The target is a LuxR family transcriptional regulator from Actinomycetes, possibly a single domain of it: MGPDARLDRLTDRESAVLALVAAGRSNPAIARELHVSLSAVEKHVNAIFQKLELQPGPDTHRRVAASVAYLRDRP

The starting binder is an antibody Fv: VH: EVQLVQSGAEVKKPGESLKISCKGSGYNFTMHRIGWVRQMPGKGLEWMGIIHPFSSYIRYSPSFQGQVTISADKSITTAYLQWSSLKASDTAMYYCARTLDHSGFAYWGQGTLVTVSS VL: DIVMTQTPLSSPVTLGQPASISCRSSQSLLNTIGKNKLSWLQQRPGQPPRLLIYDASKRFSGVPDRFSGSGAGTDFTLKISRVEAEDVGVYYCMQGYQYPYTFGGGTKVEIK

The two are predicted to dock like this:
């Protein structure tokens, strides 16, 4: 199953957070829009990276990779 | 309280189109997935697909991909299930249900009976 | 697709006695964060389904404690400790491990 199937692993909140990340919103902006704390957004973003199997490393930008995965899955 | 209220029963002929609705209230509609479940007369439950209204993420069961369209209108907190050309085999009860993040369907609509006959 | 097999198909029970329903999945429902993604639904005659149990063993809000779920991996059980008249209906297991979500064939509980 390709990267699109990994999006199926997200919770409802994680899916909403990823949509805003892909729209270019910063974590503080996401926190304000969803009415949650900045630390909650950071936890959701980390959970998204984990569920999408996006590893940290010097050759990757996980936020960009997550955004690409989201946009690629859209019709 | 969380409620899902579905549109009323339908009697249709083969080849006709149909769009049934599921209006959610008592919760933040955009932040929770709505699934559609078919129950053919005297039969069990079949998952048809889901939509996340915030992101417009949609996933269909392979058995229903290309057979129906799932959509939502966030401004009126309503999800839809739509056929472009009904068949007699579409005769069934159709439920909408709100998910618990892959843990099941916590809240259910009352069902919409669709009867398709000549 | 994950196949869900329920037994028995029908469970006639004397009022006040226990009932036990089995559900088996064609593959493990244990996900990477340690949750068994199995739920139990009740459908009373003429009514929509109702969630009883999620994540194999957690009772949903408002569900009486006579309903309990157990099991892990591929084998799951719903128990009703003392069947009441209002428990008559069809019970379904459902997996939420992966799409497409799939249901068991149902178990009809009735009073004999």
């Amino acid at each position: 199953m390709g990267p699109d199937a990994r999006l199926d692993r997200l919770t409802d909140r994680e899916s909403a957070v990823l949509a805003l990340v892909a729209a270019g919103r910063s974590n503080p902006a996401i926190a304000r829009e969803l009415h949650v704390s900045l630390s909650a957004v950071e936890k959701h973003v980390n959970a998204i990276f984990q569920k999408l199997e996006l590893q940290p490393g010097p050759d990757t930008h996980r936020r960009v990779a997550a955004s690409v995965a989201y946009l690629r899955d859209r019709p | 309280e969380v409620q899902l209220v579905q549109s009323g029963a339908e009697v249709k002929k083969p080849g006709e189109s149909l769009k049934i609705s599921c209006k959610g209230s008592g919760y933040n509609f955009t932040m929770h997935r709505i699934g559609w479940v078919r129950q053919m007369p005297g039969k069990g439950l079949e998952w048809m697909g889901i939509i996340h209204p915030f992101s417009s993420y949609i996933r269909y069961s392979p058995s229903f991909q290309g057979q129906v369209t799932i959509s939502a209108d966030k401004s009126i907190t309503t999800a839809y299930l739509q056929w472009s050309s009904l068949k007699a085999s579409d005769t069934a009860m159709y439920y909408c249900a709100r998910t618990l993040d892959h843990s099941g369907f916590a809240y259910w609509g009352q069902g919409t009976l669709v009867t398709v006959s000549s | 697709d994950i196949v869900m097999t329920q037994t028995p198909l029908s469970s006639p029970v004397t009022l006040g006695q226990p009932a036990s329903i089995s559900c088996r999945s064609s593959q493990s429902l244990l996900n990477t964060i340690g949750k068994n993604k199995l739920s139990w639904l009740q459908q009373r005659p003429g009514q929509p389904p109702r969630l009883l149990i999620y994540d194999a063993s957690k009772r949903f809000s408002g569900v009486p404690d006579r309903f309990s779920g157990s099991g892990a991996g591929t084998d799951f059980t719903l128990k009703i400790s003392r069947v009441e008249a209002e428990d008559v209906g069809v019970y379904y297991c459902m997996q939420g491990y992966q799409y497409p979500y799939t249901f068991g064939g149902g178990t009809k509980v009735e009073i004999k």

The site is largely helical. A charged stretch containing Asp8, Arg9, Asp12 and Arg13 lies beside a hydrophobic patch of Ala16, Ala19, Leu20 and Leu34, and the antibody also reaches Tyr70 and Asp73. Antibody residues are marked heavy or light and numbered sequentially along each chain; unmarked residues are the target's. All structures and binding outcomes here are computed predictions, with no experimental measurements behind them. Each variant is compared with the parent sequence, the best design so far.

Round 1 puts leucine in place of heavy His32, which grazes Asp12, and arginine in place of heavy Tyr57, which hydrogen-bonds to Asp8. Predicted affinity rises, and both mutations are kept. The leucine rests against Asp12 and Arg13, while the arginine lies along Tyr70, forms a salt bridge with Asp73 and hydrogen-bonds to both their backbones. Closer packing, charge pairing or both could account for the gain.

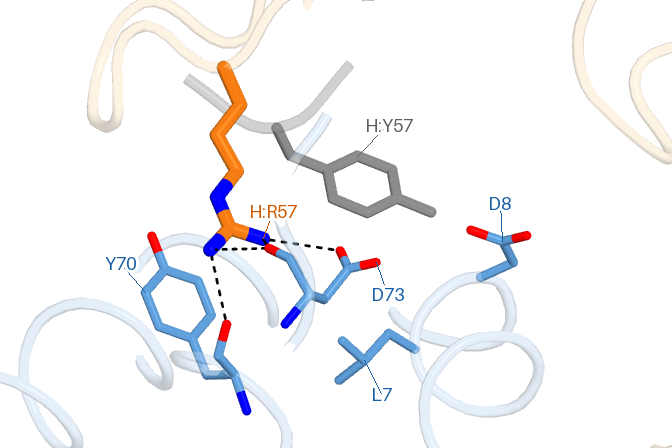
Arginine (orange) replaces heavy Tyr57 (gray), with the target's Asp8, Tyr70 and Asp73 in blue. Dashes in these pictures mark polar contacts in a single prediction; the text counts only contacts that most of the models share.

Round 2 tries aspartate in place of heavy Met31, which contacts Arg13, Ala16 and Leu34, and alanine in place of heavy Asp101, which pairs with Arg13 and hydrogen-bonds to the backbone of Asp12 and Arg13. The pair appears to impair modelled binding severely and is dropped. No reliable pose emerges, but a charge beside the hydrophobic patch and the loss of a hydrogen-bonding carboxylate are both plausible costs.

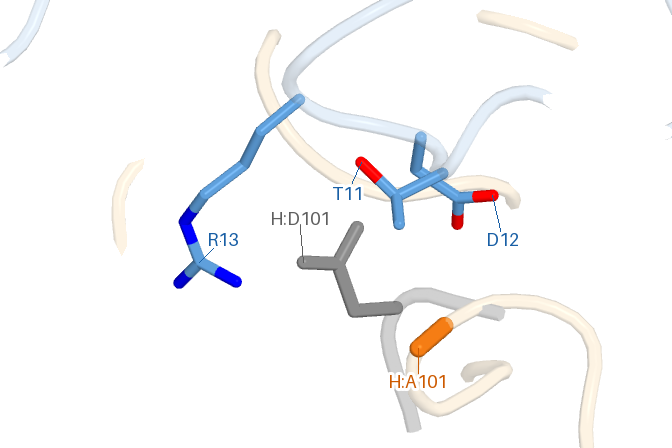
Alanine replaces heavy Asp101 near Asp12 and Arg13, overlaid on the parent's pose.

Round 3 restores histidine in place of heavy Leu32, which touches Asp12 and Arg13, and puts arginine in place of light Lys35, which has no lasting contact. With these mutations, affinity is expected to decrease, so the parent sequence stands. The histidine hardly reaches Asp12, and heavy Asp101 loses part of its hold on Asp12 and Arg13. Since light Arg35 also stays clear of the target, losing the leucine is the likelier cause.

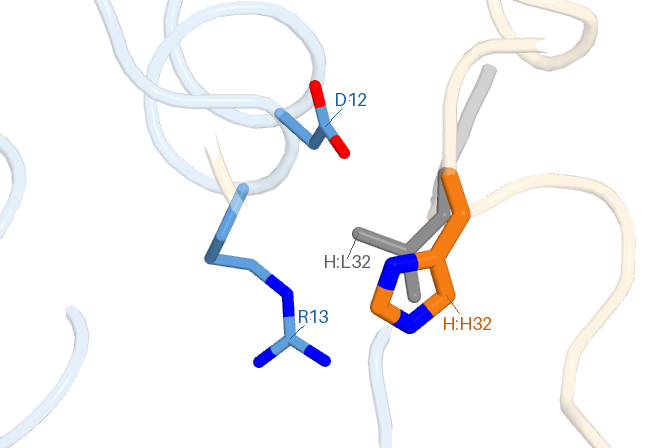
Histidine replaces heavy Leu32 beside Asp12 and Arg13.

Round 4 has valine in place of heavy Arg59, which pairs with Asp73 and touches Pro75, and tryptophan in place of light Thr32, which hydrogen-bonds to Arg9. In predicted binding, the advantage goes to the parent sequence by a wide margin. The variant cannot be placed with confidence; a lost salt bridge or an oversized ring may be responsible.

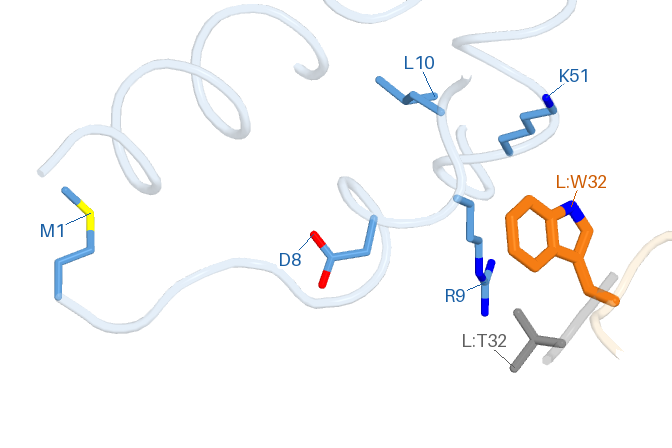
Tryptophan replaces light Thr32 near Asp8, Arg9 and Lys51.

Round 5 puts methionine in place of heavy Phe54, which covers all four hydrophobic patch residues, and asparagine in place of light Thr32, the partner of Arg9. This produces tighter computed binding, and both are carried forward. The methionine reaches only Ala16 and Leu20, the asparagine leans on Arg9, and heavy His102 gains a hydrogen bond to the Leu10 backbone. These mixed changes do not clearly explain the improvement.

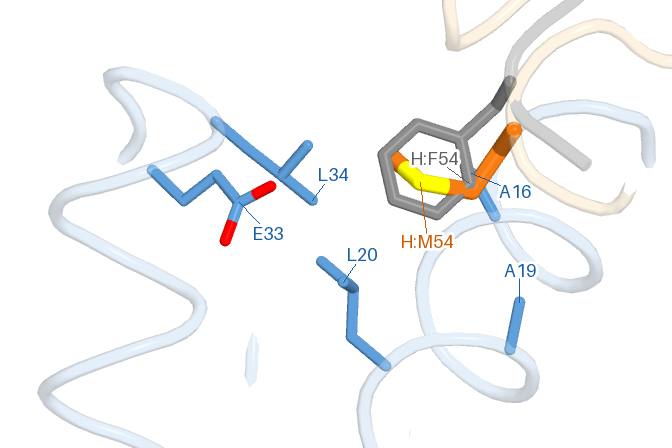
Methionine replaces heavy Phe54 at Ala16, Ala19, Leu20 and Leu34.

Round 6 tries aspartate in place of heavy Met31, now touching Arg13 and Leu34, and proline in place of heavy Asp101, still bonded to Asp12 and Arg13. Predicted affinity falls steeply, and neither is kept. There is no dependable pose. Proline removes the carboxylate and may distort the loop, but as in round 2, heavy Asp31 could equally be at fault.

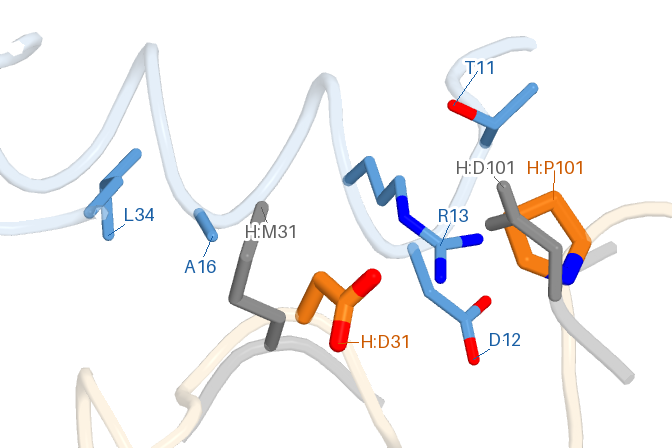
Proline replaces heavy Asp101 and aspartate replaces heavy Met31 around Asp12, Arg13 and Leu34, overlaid on the parent's pose.

Round 7 has leucine in place of heavy Met31, against Arg13 and Leu34, and serine in place of heavy Arg59, now paired with Asp8. The combination appears to weaken modelled binding greatly and is set aside. Its pose is uncertain. Leucine is a conservative change and round 4 also removes this arginine, so suspicion falls on the missing positive charge.

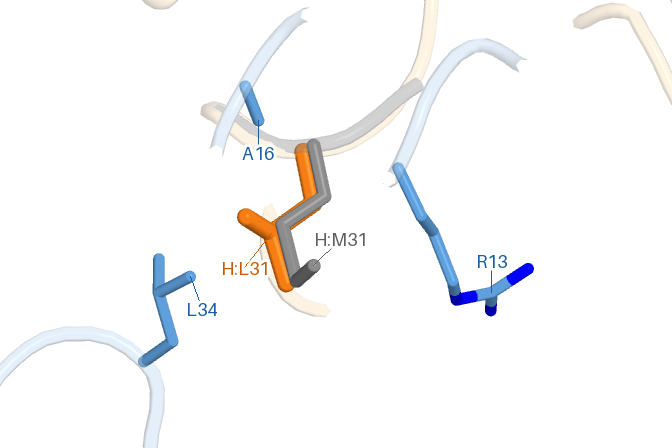
Leucine replaces heavy Met31 near Arg13, Ala16 and Leu34, overlaid on the parent's pose.

Round 8 puts tyrosine in place of heavy Asp101, bonded to Asp12 and Arg13, and phenylalanine in place of heavy His102, which touches Thr11 and hydrogen-bonds to the backbone of Asp8 and Leu10. Affinity is expected to decrease sharply, and the parent sequence stays. No convincing pose is found. These larger rings probably cannot reproduce the close polar contacts with the target's backbone.

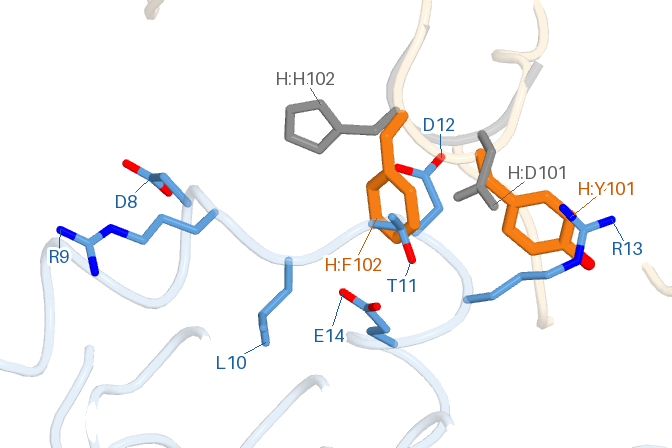
Tyrosine replaces heavy Asp101 and phenylalanine replaces heavy His102 along the stretch from Asp8 to Glu14.

Round 9 returns phenylalanine in place of heavy Met54, which touches Ala16 and Leu20, and adds aspartate in place of light Asn31, which has no stable contact. The predicted advantage goes to the variant, which becomes the parent sequence. The ring again spans the whole patch, while light Asp31 finds no steady partner. Because the exchange at heavy 54 accompanies a gain in both directions, the light-chain mutations of rounds 5 and 9 probably help, taken together.

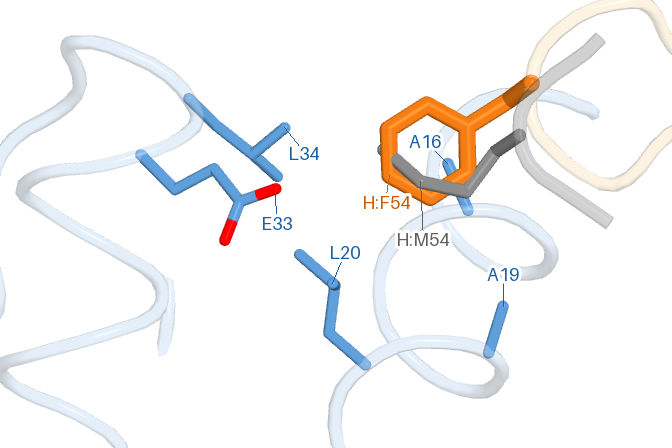
Phenylalanine replaces heavy Met54 at Ala16, Ala19, Leu20 and Leu34.

Round 10 tries tyrosine in place of heavy Leu32, against Asp12, and alanine in place of heavy His102, against Thr11. This produces looser computed binding, and both are discarded. Each new side chain only brushes its partner, and heavy Arg33 and heavy Arg57 each lose a hydrogen bond, which suggests a less snug fit.

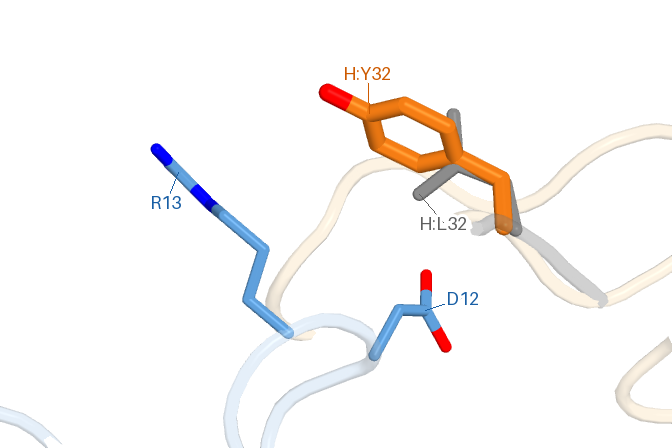
Tyrosine replaces heavy Leu32 beside Asp12 and Arg13.

Round 11 puts phenylalanine in place of light Lys37, which makes no consistent contact. Predicted affinity rises substantially, and the mutation is kept. The ring settles against Arg9, light Asn32 and light Ile33 now reach Gln50, and light Gln98 meets Asp8. Here the credit belongs to one mutation. It likely removes a positive charge near Arg9 and supplies a flat aromatic face, a good partner for arginine.

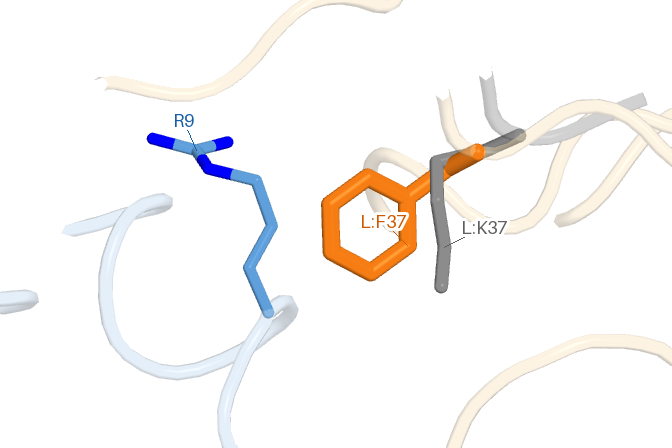
Phenylalanine replaces light Lys37 next to Arg9.

Round 12 has tyrosine in place of heavy Leu32, against Asp12, and glutamate in place of heavy Phe54, on the hydrophobic patch. The pair appears to impair modelled binding badly and is rejected. This time the tyrosine keeps contact with Asp12 and hydrogen-bonds to Arg13. The glutamate is the likelier problem, since it gives up the patch and brings a negative charge close to Glu33.

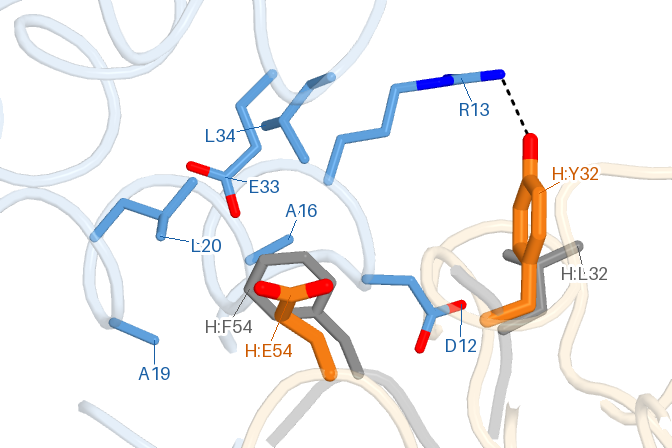
Glutamate replaces heavy Phe54 and tyrosine replaces heavy Leu32, shown with Asp12, Arg13, Leu20 and Glu33.

Round 13 tries tyrosine in place of light Phe37, which lies against Arg9. Affinity is expected to stay about level, so phenylalanine remains. Tyrosine preserves the packing and adds a hydrogen bond to the Arg9 backbone. The ring seems to be what matters, perhaps because the new bond only repays the cost of stripping water from the hydroxyl.

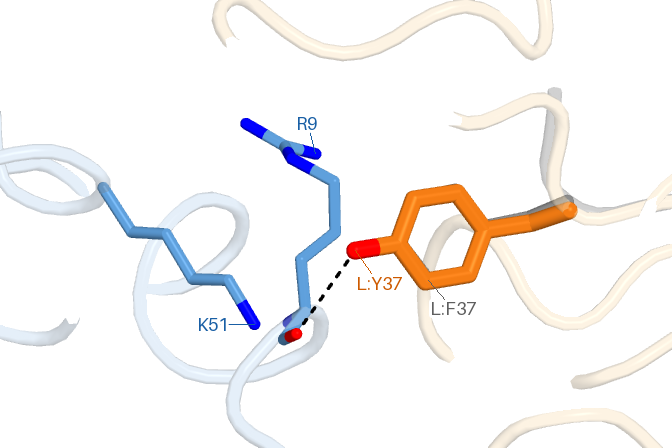
Tyrosine replaces light Phe37 near Arg9 and Lys51.

Round 14 puts tyrosine in place of heavy Arg33, which holds Asp12 through packing, a backbone hydrogen bond and a salt bridge. The predicted advantage lies heavily with the parent sequence. Tyrosine retains the first two interactions and adds a hydrogen bond to Ser15, but the salt bridge is gone, and heavy Arg57 loses its hydrogen bonds to Tyr70. A positive charge is probably especially valuable here because Asp12 also sits close to the negative heavy Asp101.

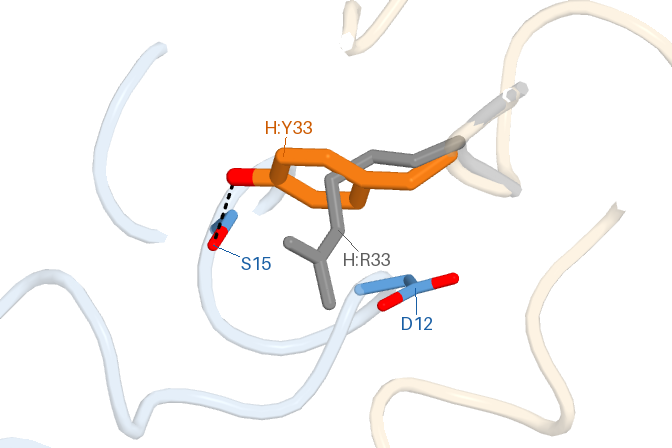
Tyrosine replaces heavy Arg33 beside Asp12 and Ser15.

Round 15 has glutamate in place of heavy Leu32, against Asp12, and lysine in place of light Gln98, against Asp8. This produces much looser computed binding, and neither is adopted. The glutamate sits near Asp12, heavy Asp101 loses its bond to that residue's backbone, and the lysine touches Ala5 instead of Asp8. Repulsion between the acids is a plausible cause, though the lysine may contribute.

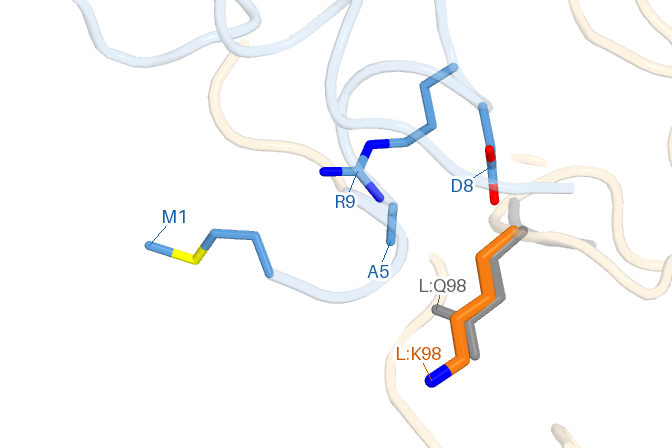
Lysine replaces light Gln98 near Ala5 and Asp8.

The best design is the round 11 variant, predicted to bind far better than the start. It carries heavy Leu32, heavy Arg57, light Asp31, light Asn32 and light Phe37: VH: EVQLVQSGAEVKKPGESLKISCKGSGYNFTMLRIGWVRQMPGKGLEWMGIIHPFSSRIRYSPSFQGQVTISADKSITTAYLQWSSLKASDTAMYYCARTLDHSGFAYWGQGTLVTVSS VL: DIVMTQTPLSSPVTLGQPASISCRSSQSLLDNIGKNFLSWLQQRPGQPPRLLIYDASKRFSGVPDRFSGSGAGTDFTLKISRVEAEDVGVYYCMQGYQYPYTFGGGTKVEIK

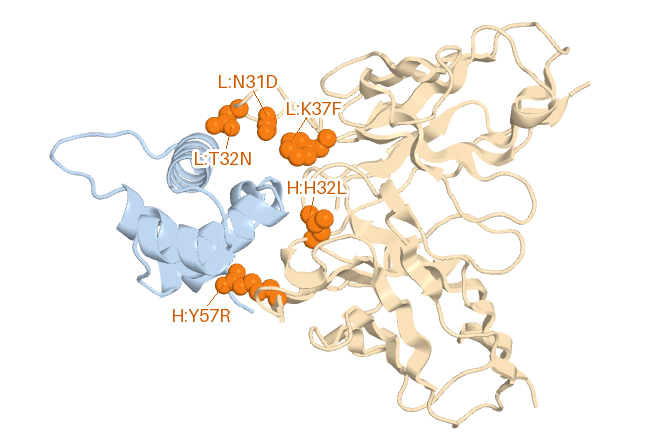
The final complex shows the target in pale blue, the antibody in pale orange and the side chains changed from the start as orange spheres.

Against this target, the predictions most clearly favor arginine at heavy 33 for Asp12 and an aromatic ring at light 37 for Arg9, each supported by single mutations. The remaining preferences rest on paired mutations and are less certain. Arginines at heavy 57 and 59 complement Asp73 and Asp8, while aspartate at heavy 101 and histidine at heavy 102 suit the stretch around Thr11 to Arg13. The hydrophobic patch is served by methionine at heavy 31 and phenylalanine or methionine at heavy 54, and leucine at heavy 32 fits against Asp12. Light Asp31 and light Asn32 seem useful together, for unclear reasons. The predictions argue against acids at heavy 31, 32 or 54, against bulky rings at heavy 101 and 102, and against trading away the salt bridges for neutral contacts.